Biochemist: An isoleucine on one strand of our target, a putative Se/S carrier protein-like domain-containing protein, offers both its backbone and its side chain to an antibody Fv.

The target sequence: MKTYYVLFPNHMNAIRLKEILTRRNYRVTIVPTPRELSASCGISLLICEEDIDDIKAIIEKKRVETLGIASIEKATCPMKD

The starting Fv: VH: QVQLVQSGAEVKKPGSSVKVSCKASGGTISKLFISWVRQAPGQGLEWMGWILALQGKTNYAQKFQGRVIITADESSNTAYMELNSLKSEDTAVYYCAKPRYNIIIDFNSPYPFALNIWGQGTMVTVSS VL: DIVLTQTPLSLPVSLGDQASISCRSSQSLLDSNGNNDLHWYLQKPGQSPKLLIYKVSNRASGVPDRFSGSGSGTDFTLKISRVEAEDLGVYFCSQAYSNQTLTFGAGTKLELK

Backbone model:
Amino acid sequence: MKTYYVLFPNHMNAIRLKEILTRRNYRVTIVPTPRELSASCGISLLICEEDIDDIKAIIEKKRVETLGIASIEKATCPMKD
Amino acid sequence: QVQLVQSGAEVKKPGSSVKVSCKASGGTISKLFISWVRQAPGQGLEWMGWILALQGKTNYAQKFQGRVIITADESSNTAYMELNSLKSEDTAVYYCAKPRYNIIIDFNSPYPFALNIWGQGTMVTVSS
Amino acid sequence: DIVLTQTPLSLPVSLGDQASISCRSSQSLLDSNGNNDLHWYLQKPGQSPKLLIYKVSNRASGVPDRFSGSGSGTDFTLKISRVEAEDLGVYFCSQAYSNQTLTFGAGTKLELK
């Protein structure tokens, strides 16, 4: 099971993209950045795998500053992480 | 979990080239961030470069710029490190390694964090 | 480039001793979010390096709690509360964030007296 994160250089861009995606009815959640992905600010957007291509296009069109999109393989234990 | 298995030991003459392979299992090589690190006998670890093949991105340590070529072949699920113009000081164990996470899209790279998964190493001996 | 300086380069111990290894960076590793991307690896004889601690103080999976890391900015420390035989080997610190490159310290060999 993989979880997908949009990474940002600062909180402003995370909030901006969250607002854009919410208005377009994408599932997006602000989450603490996983410790493994520490190259960015302390918050990230959790996104769905099926939306990655659309979100990439929106990031480019709206010129939202992001560092990229990464995934982490998670254990299947739902009560942890 | 991804595993990294490297090609066997090689003996080379000065001035030749070597190409070390790093085959992935449990993941698609183009979606893996792969770093190459070497270790001369009795010495420390020295980073050589990394690849993110999905985006056609590589980065090489300044010391190796112009001599090292890092590639990936999706059909064989294998990354390669080629070091040209070999010298005796290039005698070392060469490792491929990756972080636990996968970089899907890189817009201005988070560089590699901690390297969790290491290949077994490939000894390359350069002697005349 | 960032230079990591480890001290000592050799650390003779008896089993059961406490051990302490220092890593000093030529420039601060503290980012604007309060993170330090300083990591520790252990290389046992004849083996590949293994991640021990990431981001100063986070133990990698399966690492015993006798290992702890601390520090910030330029000065970092790895401590082993009670050295066991399987802890012998060479310890490397690394930084992994600056200029999209990795840098390693020269290593500290933990060995029996």

Structural biologist: That is Ile69, which meets CDR-H3. Every structure and binding effect here is a computer prediction, not a measurement. Numbering runs sequentially along each chain; antibody residues carry VH or VL, and the rest are the target's.

Biochemist: What does the first trial, VH N102D in CDR-H3, do?

Structural biologist: It ranks about the same and is not kept. Aspartate preserves the backbone hydrogen bond with Ser71 and adds a salt bridge to Lys2, without evident benefit.

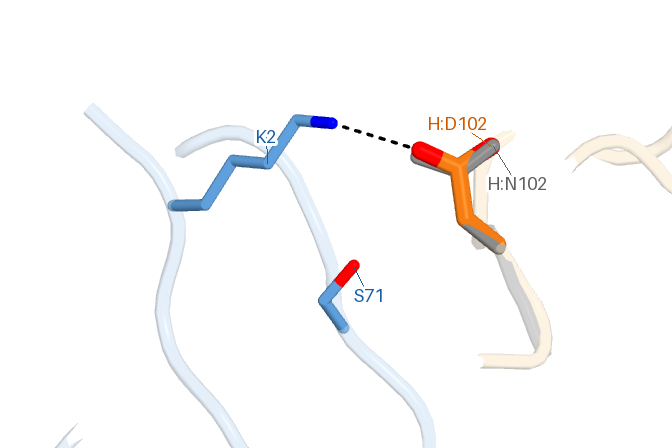
VH N102D beside Lys2 and Ser71, with the old side chain gray, the new one orange and target residues blue. Dashes in these pictures mark polar contacts in a single prediction; some don't hold up in repeat predictions, and the text doesn't count them.

Biochemist: And VH Y101F and I104Y with VL N58R?

Structural biologist: That ranks lower. Originally, VH Tyr101 rests on Glu36 and Leu37, VH Ile104 on Tyr4 and Ile69 through Ser71, and VL Asn58 hydrogen-bonds to Arg35. The variant has no reliable placement, leaving the cause unclear.

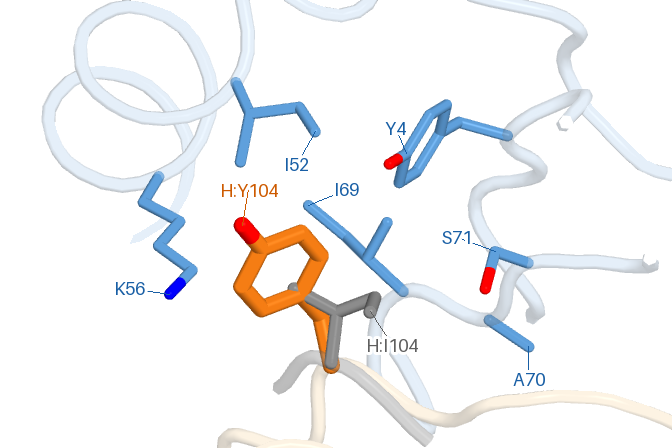
VH I104Y among Tyr4, Ile69, Ala70 and Ser71.

Biochemist: What about VH Y101N with VL N33E and K55H?

Structural biologist: Together they are predicted to impair binding. They remove the tyrosine ring and alter VL Asn33, which bonds to Ser40's backbone, and VL Lys55, which touches Ser38. The new contacts are too uncertain to interpret.

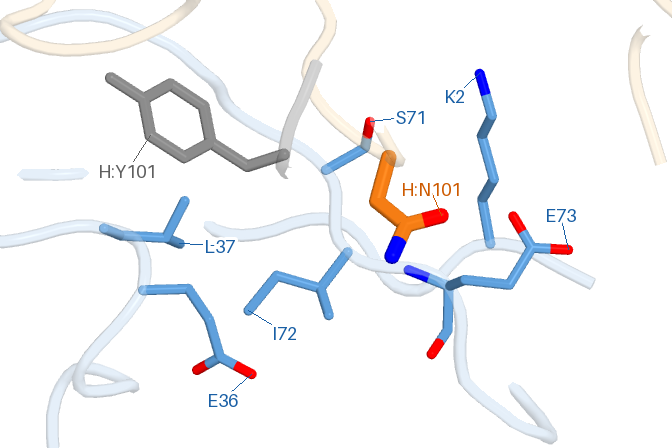
VH Y101N near Glu36 and Leu37.

Biochemist: How does VH S109I fare?

Structural biologist: It ranks higher, becoming the best design so far. Serine only grazes Leu67, whereas isoleucine lies against Leu7, Leu67 and Gly68 and forms a backbone hydrogen bond with Leu67. Covering this hydrophobic patch probably helps seat CDR-H3. Elsewhere, VH Pro110 now meets Ser38, and VL Lys55 bonds to Leu37's backbone.

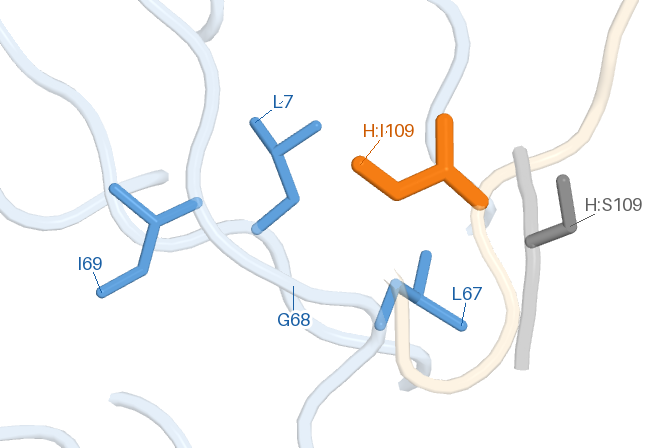
VH S109I beside Leu7, Leu67 and Gly68.

Biochemist: On that design, what do VH I104M and N108I with VL N33L do?

Structural biologist: They rank far worse. Beforehand, VH Ile104 nestles against Tyr4, Ile52 and Ile69, VH Asn108 pairs with Leu67's backbone, and VL Asn33 touches Ser40. No trustworthy pose emerges, and no single mutation can be blamed.

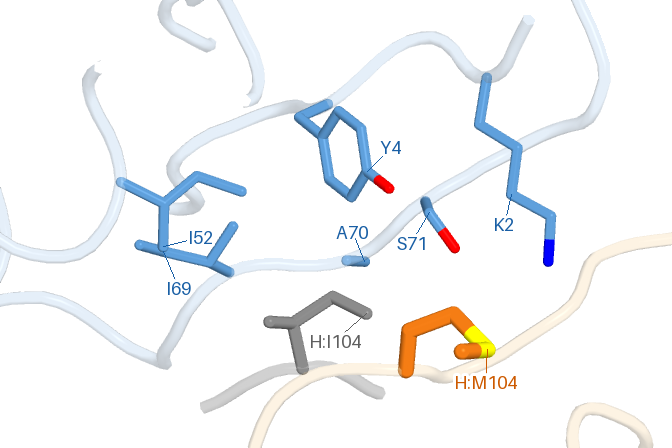
VH I104M among Tyr4, Ile52 and Ile69.

Biochemist: And VH R100L alone?

Structural biologist: It is computed to be strongly unfavorable. Arginine here forms a salt bridge with Glu36, which leucine cannot. That loss may be the reason, though the variant's pose is uncertain.

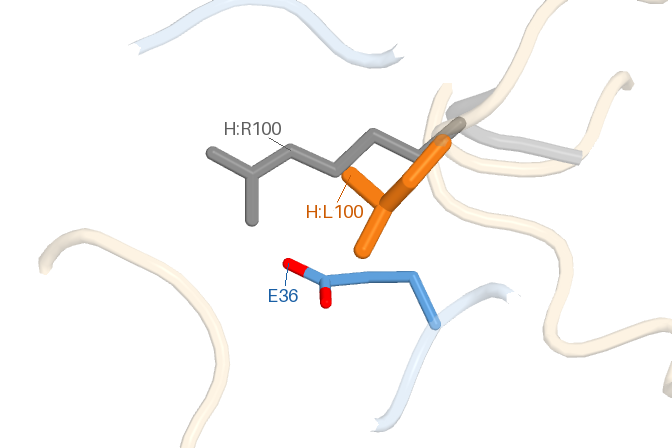
VH R100L beside Glu36.

Biochemist: What happens with VH Y101N by itself?

Structural biologist: It ranks much lower. Small, polar asparagine probably cannot replace the ring's broad contact with Glu36 and Leu37, but there is no dependable structure to check.

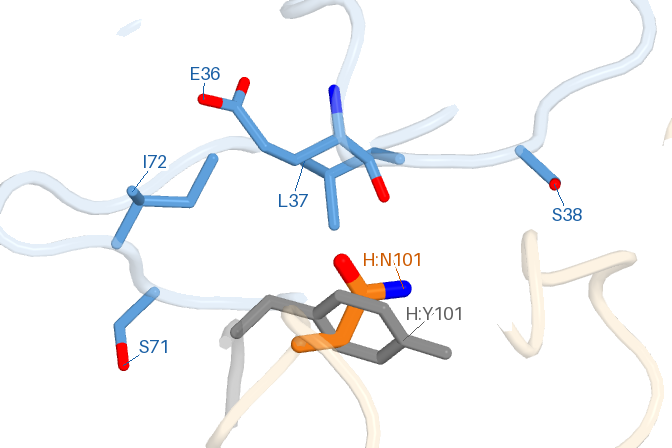
VH Y101N, laid onto the earlier design's pose, near Glu36 and Leu37.

Biochemist: How about VH P112Y, further along CDR-H3?

Structural biologist: This mutation is predicted to improve binding and is carried forward. Proline makes no lasting target contact, while tyrosine leans on Ser38 and hydrogen-bonds to it. A longer side chain with a polar tip seems to suit that target loop.

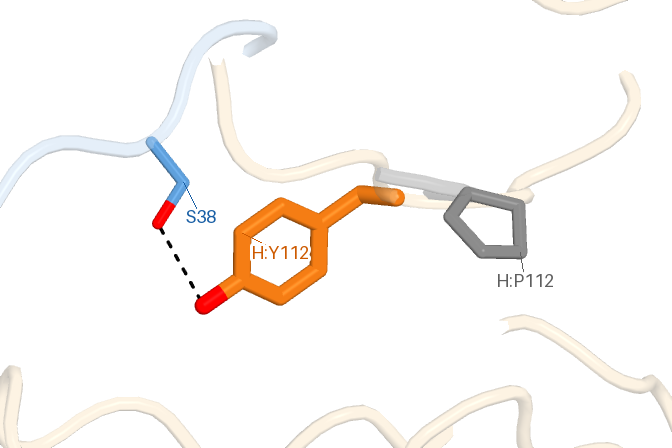
VH P112Y beside Ser38.

Biochemist: What does VH N102D do in this background?

Structural biologist: Now it ranks better and stays. Aspartate trades asparagine's extra hydrogen bond to Ser71 for the Lys2 salt bridge, keeping the backbone pairing, and VH Gln1 gains a bond to Glu73. The same bridge brings no gain in the first trial, so its value apparently depends on context.

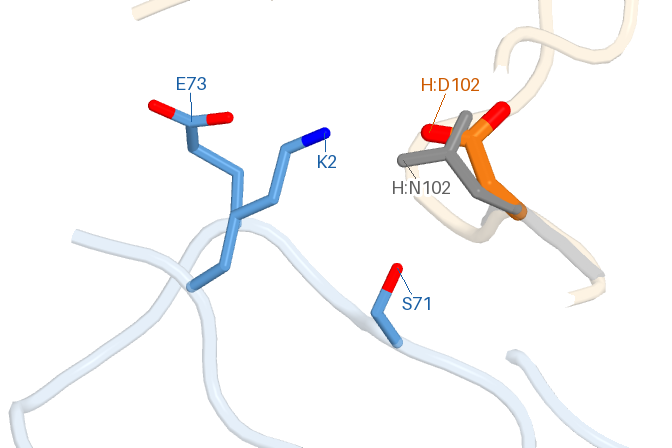
VH N102D with Lys2, Ser71 and Glu73.

Biochemist: And VH D106Y, N108V and P110Y together?

Structural biologist: They rank far below the best design so far. There, VH Asp106 skims Leu67, VH Asn108 bonds to its backbone, and VH Pro110 rests on Ser38. The replacements may distort CDR-H3, but cannot be placed with confidence.

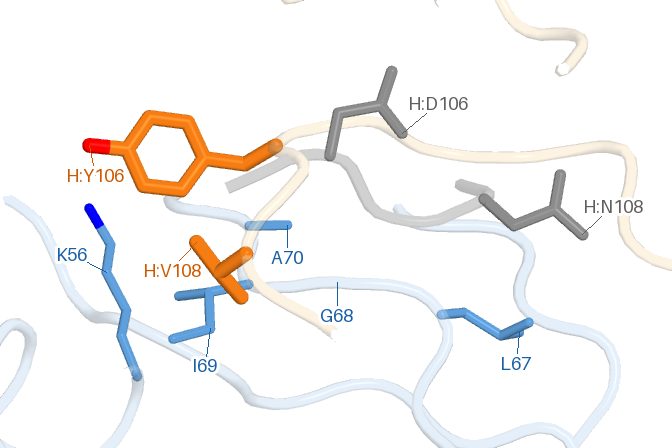
VH D106Y and N108V near Lys56, Leu67 and Gly68.

Biochemist: What comes of VH I105W?

Structural biologist: It is predicted to impair binding severely. Tryptophan keeps isoleucine's contacts with Lys56 and Ile69 and reaches Ile59 and Glu60 on the helix, while VH Phe107 loses Gly68. The two large rings may compete for room.

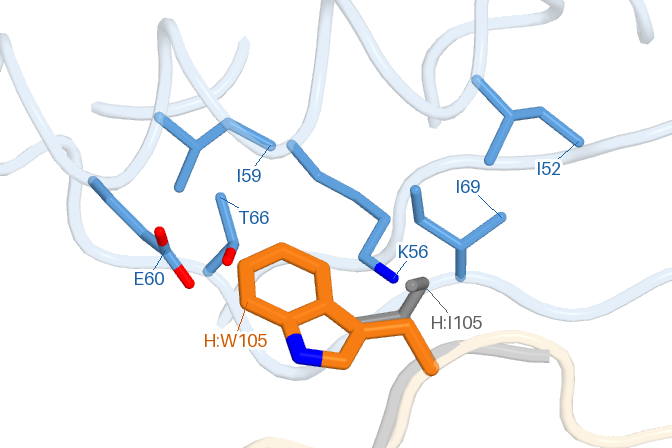
VH I105W among Lys56, Ile59, Glu60 and Ile69.

Biochemist: What about VH D102S and P110Y with VL N58Y?

Structural biologist: That set ranks much worse. Serine gives up the Lys2 salt bridge, VH Tyr110 hardly reaches Ser38, and VL Tyr58 touches Arg35 without the former hydrogen bond. VH Phe107 and VH Ile109 also lose their backbone bonds to Leu67, suggesting that CDR-H3 loosens from the strand.

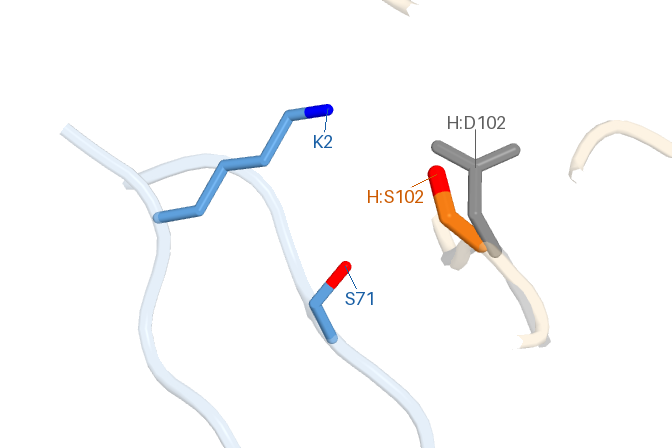
VH D102S beside Lys2 and Ser71.

Biochemist: How do VH R100L, I105W and F107L fare together?

Structural biologist: They rank higher, and all three are kept. By now VH Arg100 touches Ile72 instead of bridging to Glu36, so leucine, which lies against Glu36, has no salt bridge to forfeit. Tryptophan again reaches Ile59 and Glu60, while VH Leu107 relinquishes Ile59 but holds Thr66, Leu67 and Gly68. VH Tyr112 gains a bond to Glu36's backbone, and VH Gln1 loses its bond to Glu73. The smaller VH Leu107 plausibly makes room for tryptophan, although no variant isolates that effect.

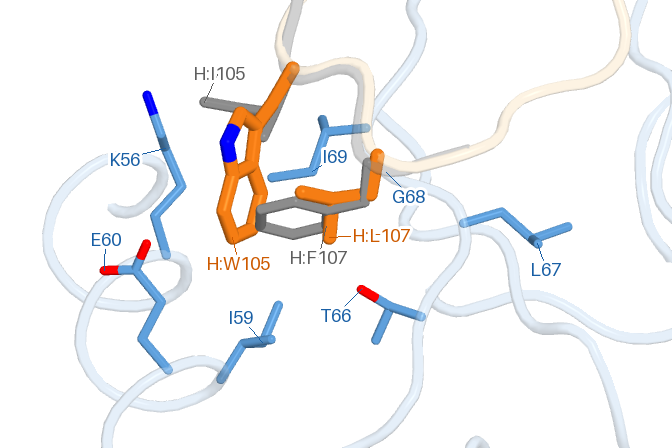
VH I105W and F107L near Lys56, Ile59, Glu60, Thr66 and Leu67.

Biochemist: And VH I109K?

Structural biologist: The computed effect is very unfavorable. Isoleucine covers Leu7, Leu67 and Gly68, where burying a charge would probably be costly. Where the lysine ends up is unresolved.

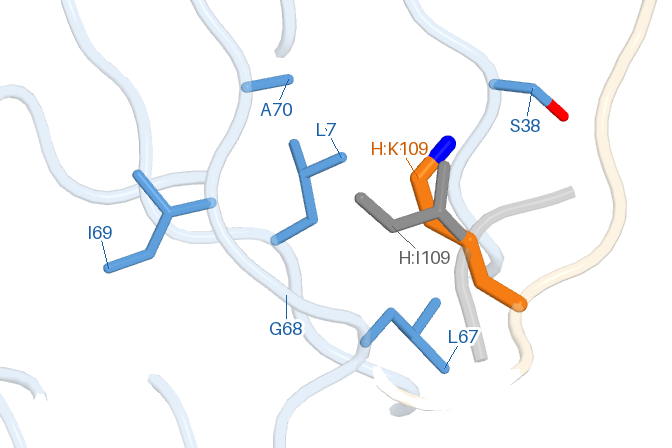
VH I109K near Leu7, Leu67 and Gly68.

Biochemist: What does VL K55N, in CDR-L2, do?

Structural biologist: It ranks lower. Asparagine retains the hydrogen bonds to Ser38 and Arg35's backbone but misses Leu37's backbone, perhaps for lack of reach. VH Pro110 also parts from Ser38, and VH Tyr112 from Glu36.

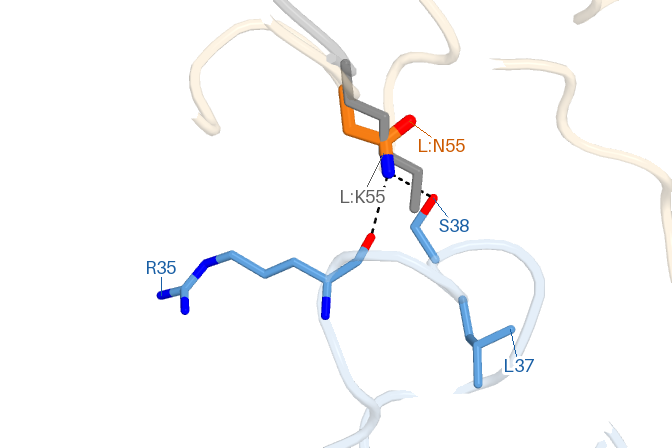
VL K55N beside Arg35, Leu37 and Ser38.

Biochemist: How about VH L32I and L100R with VL Y54K?

Structural biologist: The combination ranks far worse. VH position 32, in CDR-H1, has no stable target contact either way, and VH Arg100 leaves Glu36 and just brushes Glu73. Framework VL Tyr54, which lies against Arg35 and Glu36, becomes a lysine bridging to Glu36. VH Tyr101 gains contact with Glu36, but VH Tyr112 loses both Glu36 and Leu37. The new salt bridge apparently cannot offset the losses.

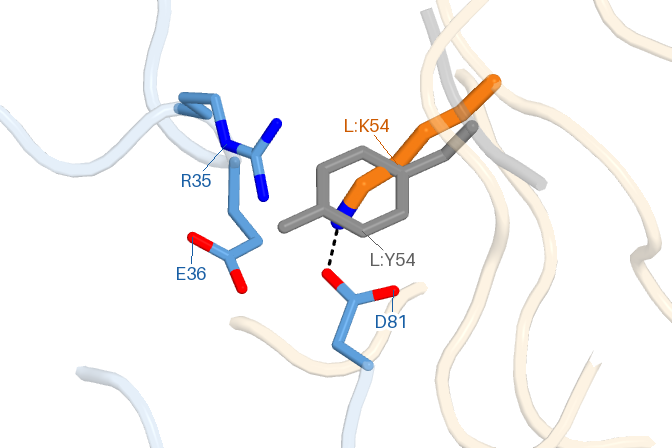
VL Y54K near Arg35, Glu36 and Asp81.

Biochemist: Which design is best overall?

Structural biologist: The one carrying VH R100L, N102D, I105W, F107L, S109I and P112Y, with VL unchanged. It ranks far above the start, and its interface is confidently predicted.

Its sequence: VH: QVQLVQSGAEVKKPGSSVKVSCKASGGTISKLFISWVRQAPGQGLEWMGWILALQGKTNYAQKFQGRVIITADESSNTAYMELNSLKSEDTAVYYCAKPLYDIIWDLNIPYYFALNIWGQGTMVTVSS VL: DIVLTQTPLSLPVSLGDQASISCRSSQSLLDSNGNNDLHWYLQKPGQSPKLLIYKVSNRASGVPDRFSGSGSGTDFTLKISRVEAEDLGVYFCSQAYSNQTLTFGAGTKLELK

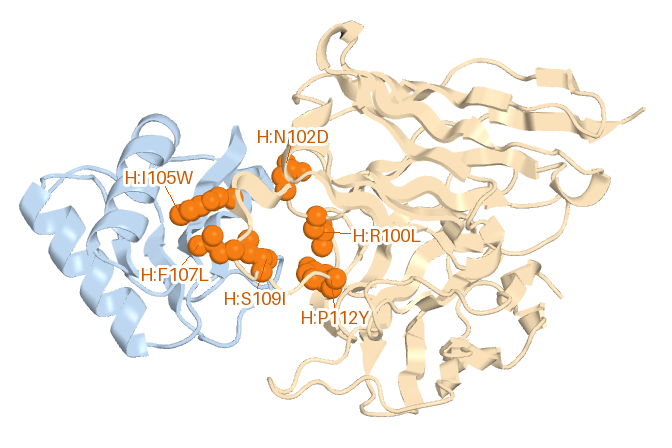
The whole final complex, with the target pale blue, the binder pale orange and side chains that differ from the start as orange spheres.

Biochemist: So what does this target want from a binder?

Structural biologist: The predictions favor a CDR-H3 that pairs its backbone with Leu67, Ile69 and Ser71 and covers the adjoining hydrophobic surface, using isoleucines at VH 104 and 109. Toward the helix they favor VH Trp105 when accompanied by VH Leu107 and VH Leu100, and opposite Lys2 they favor VH Asp102 once VH Ile109 and VH Tyr112 are present. The loop from Arg35 to Ser38 suits tyrosines at VH 101, VH 112 and VL 54, with hydrogen bonds from VL Lys55 and VL Asn58.

They disfavor lysine on the leucine patch, asparagine at VH 101 or VL 55, large rings at both VH 105 and 107, and removing VH Arg100 while it still bridges to Glu36.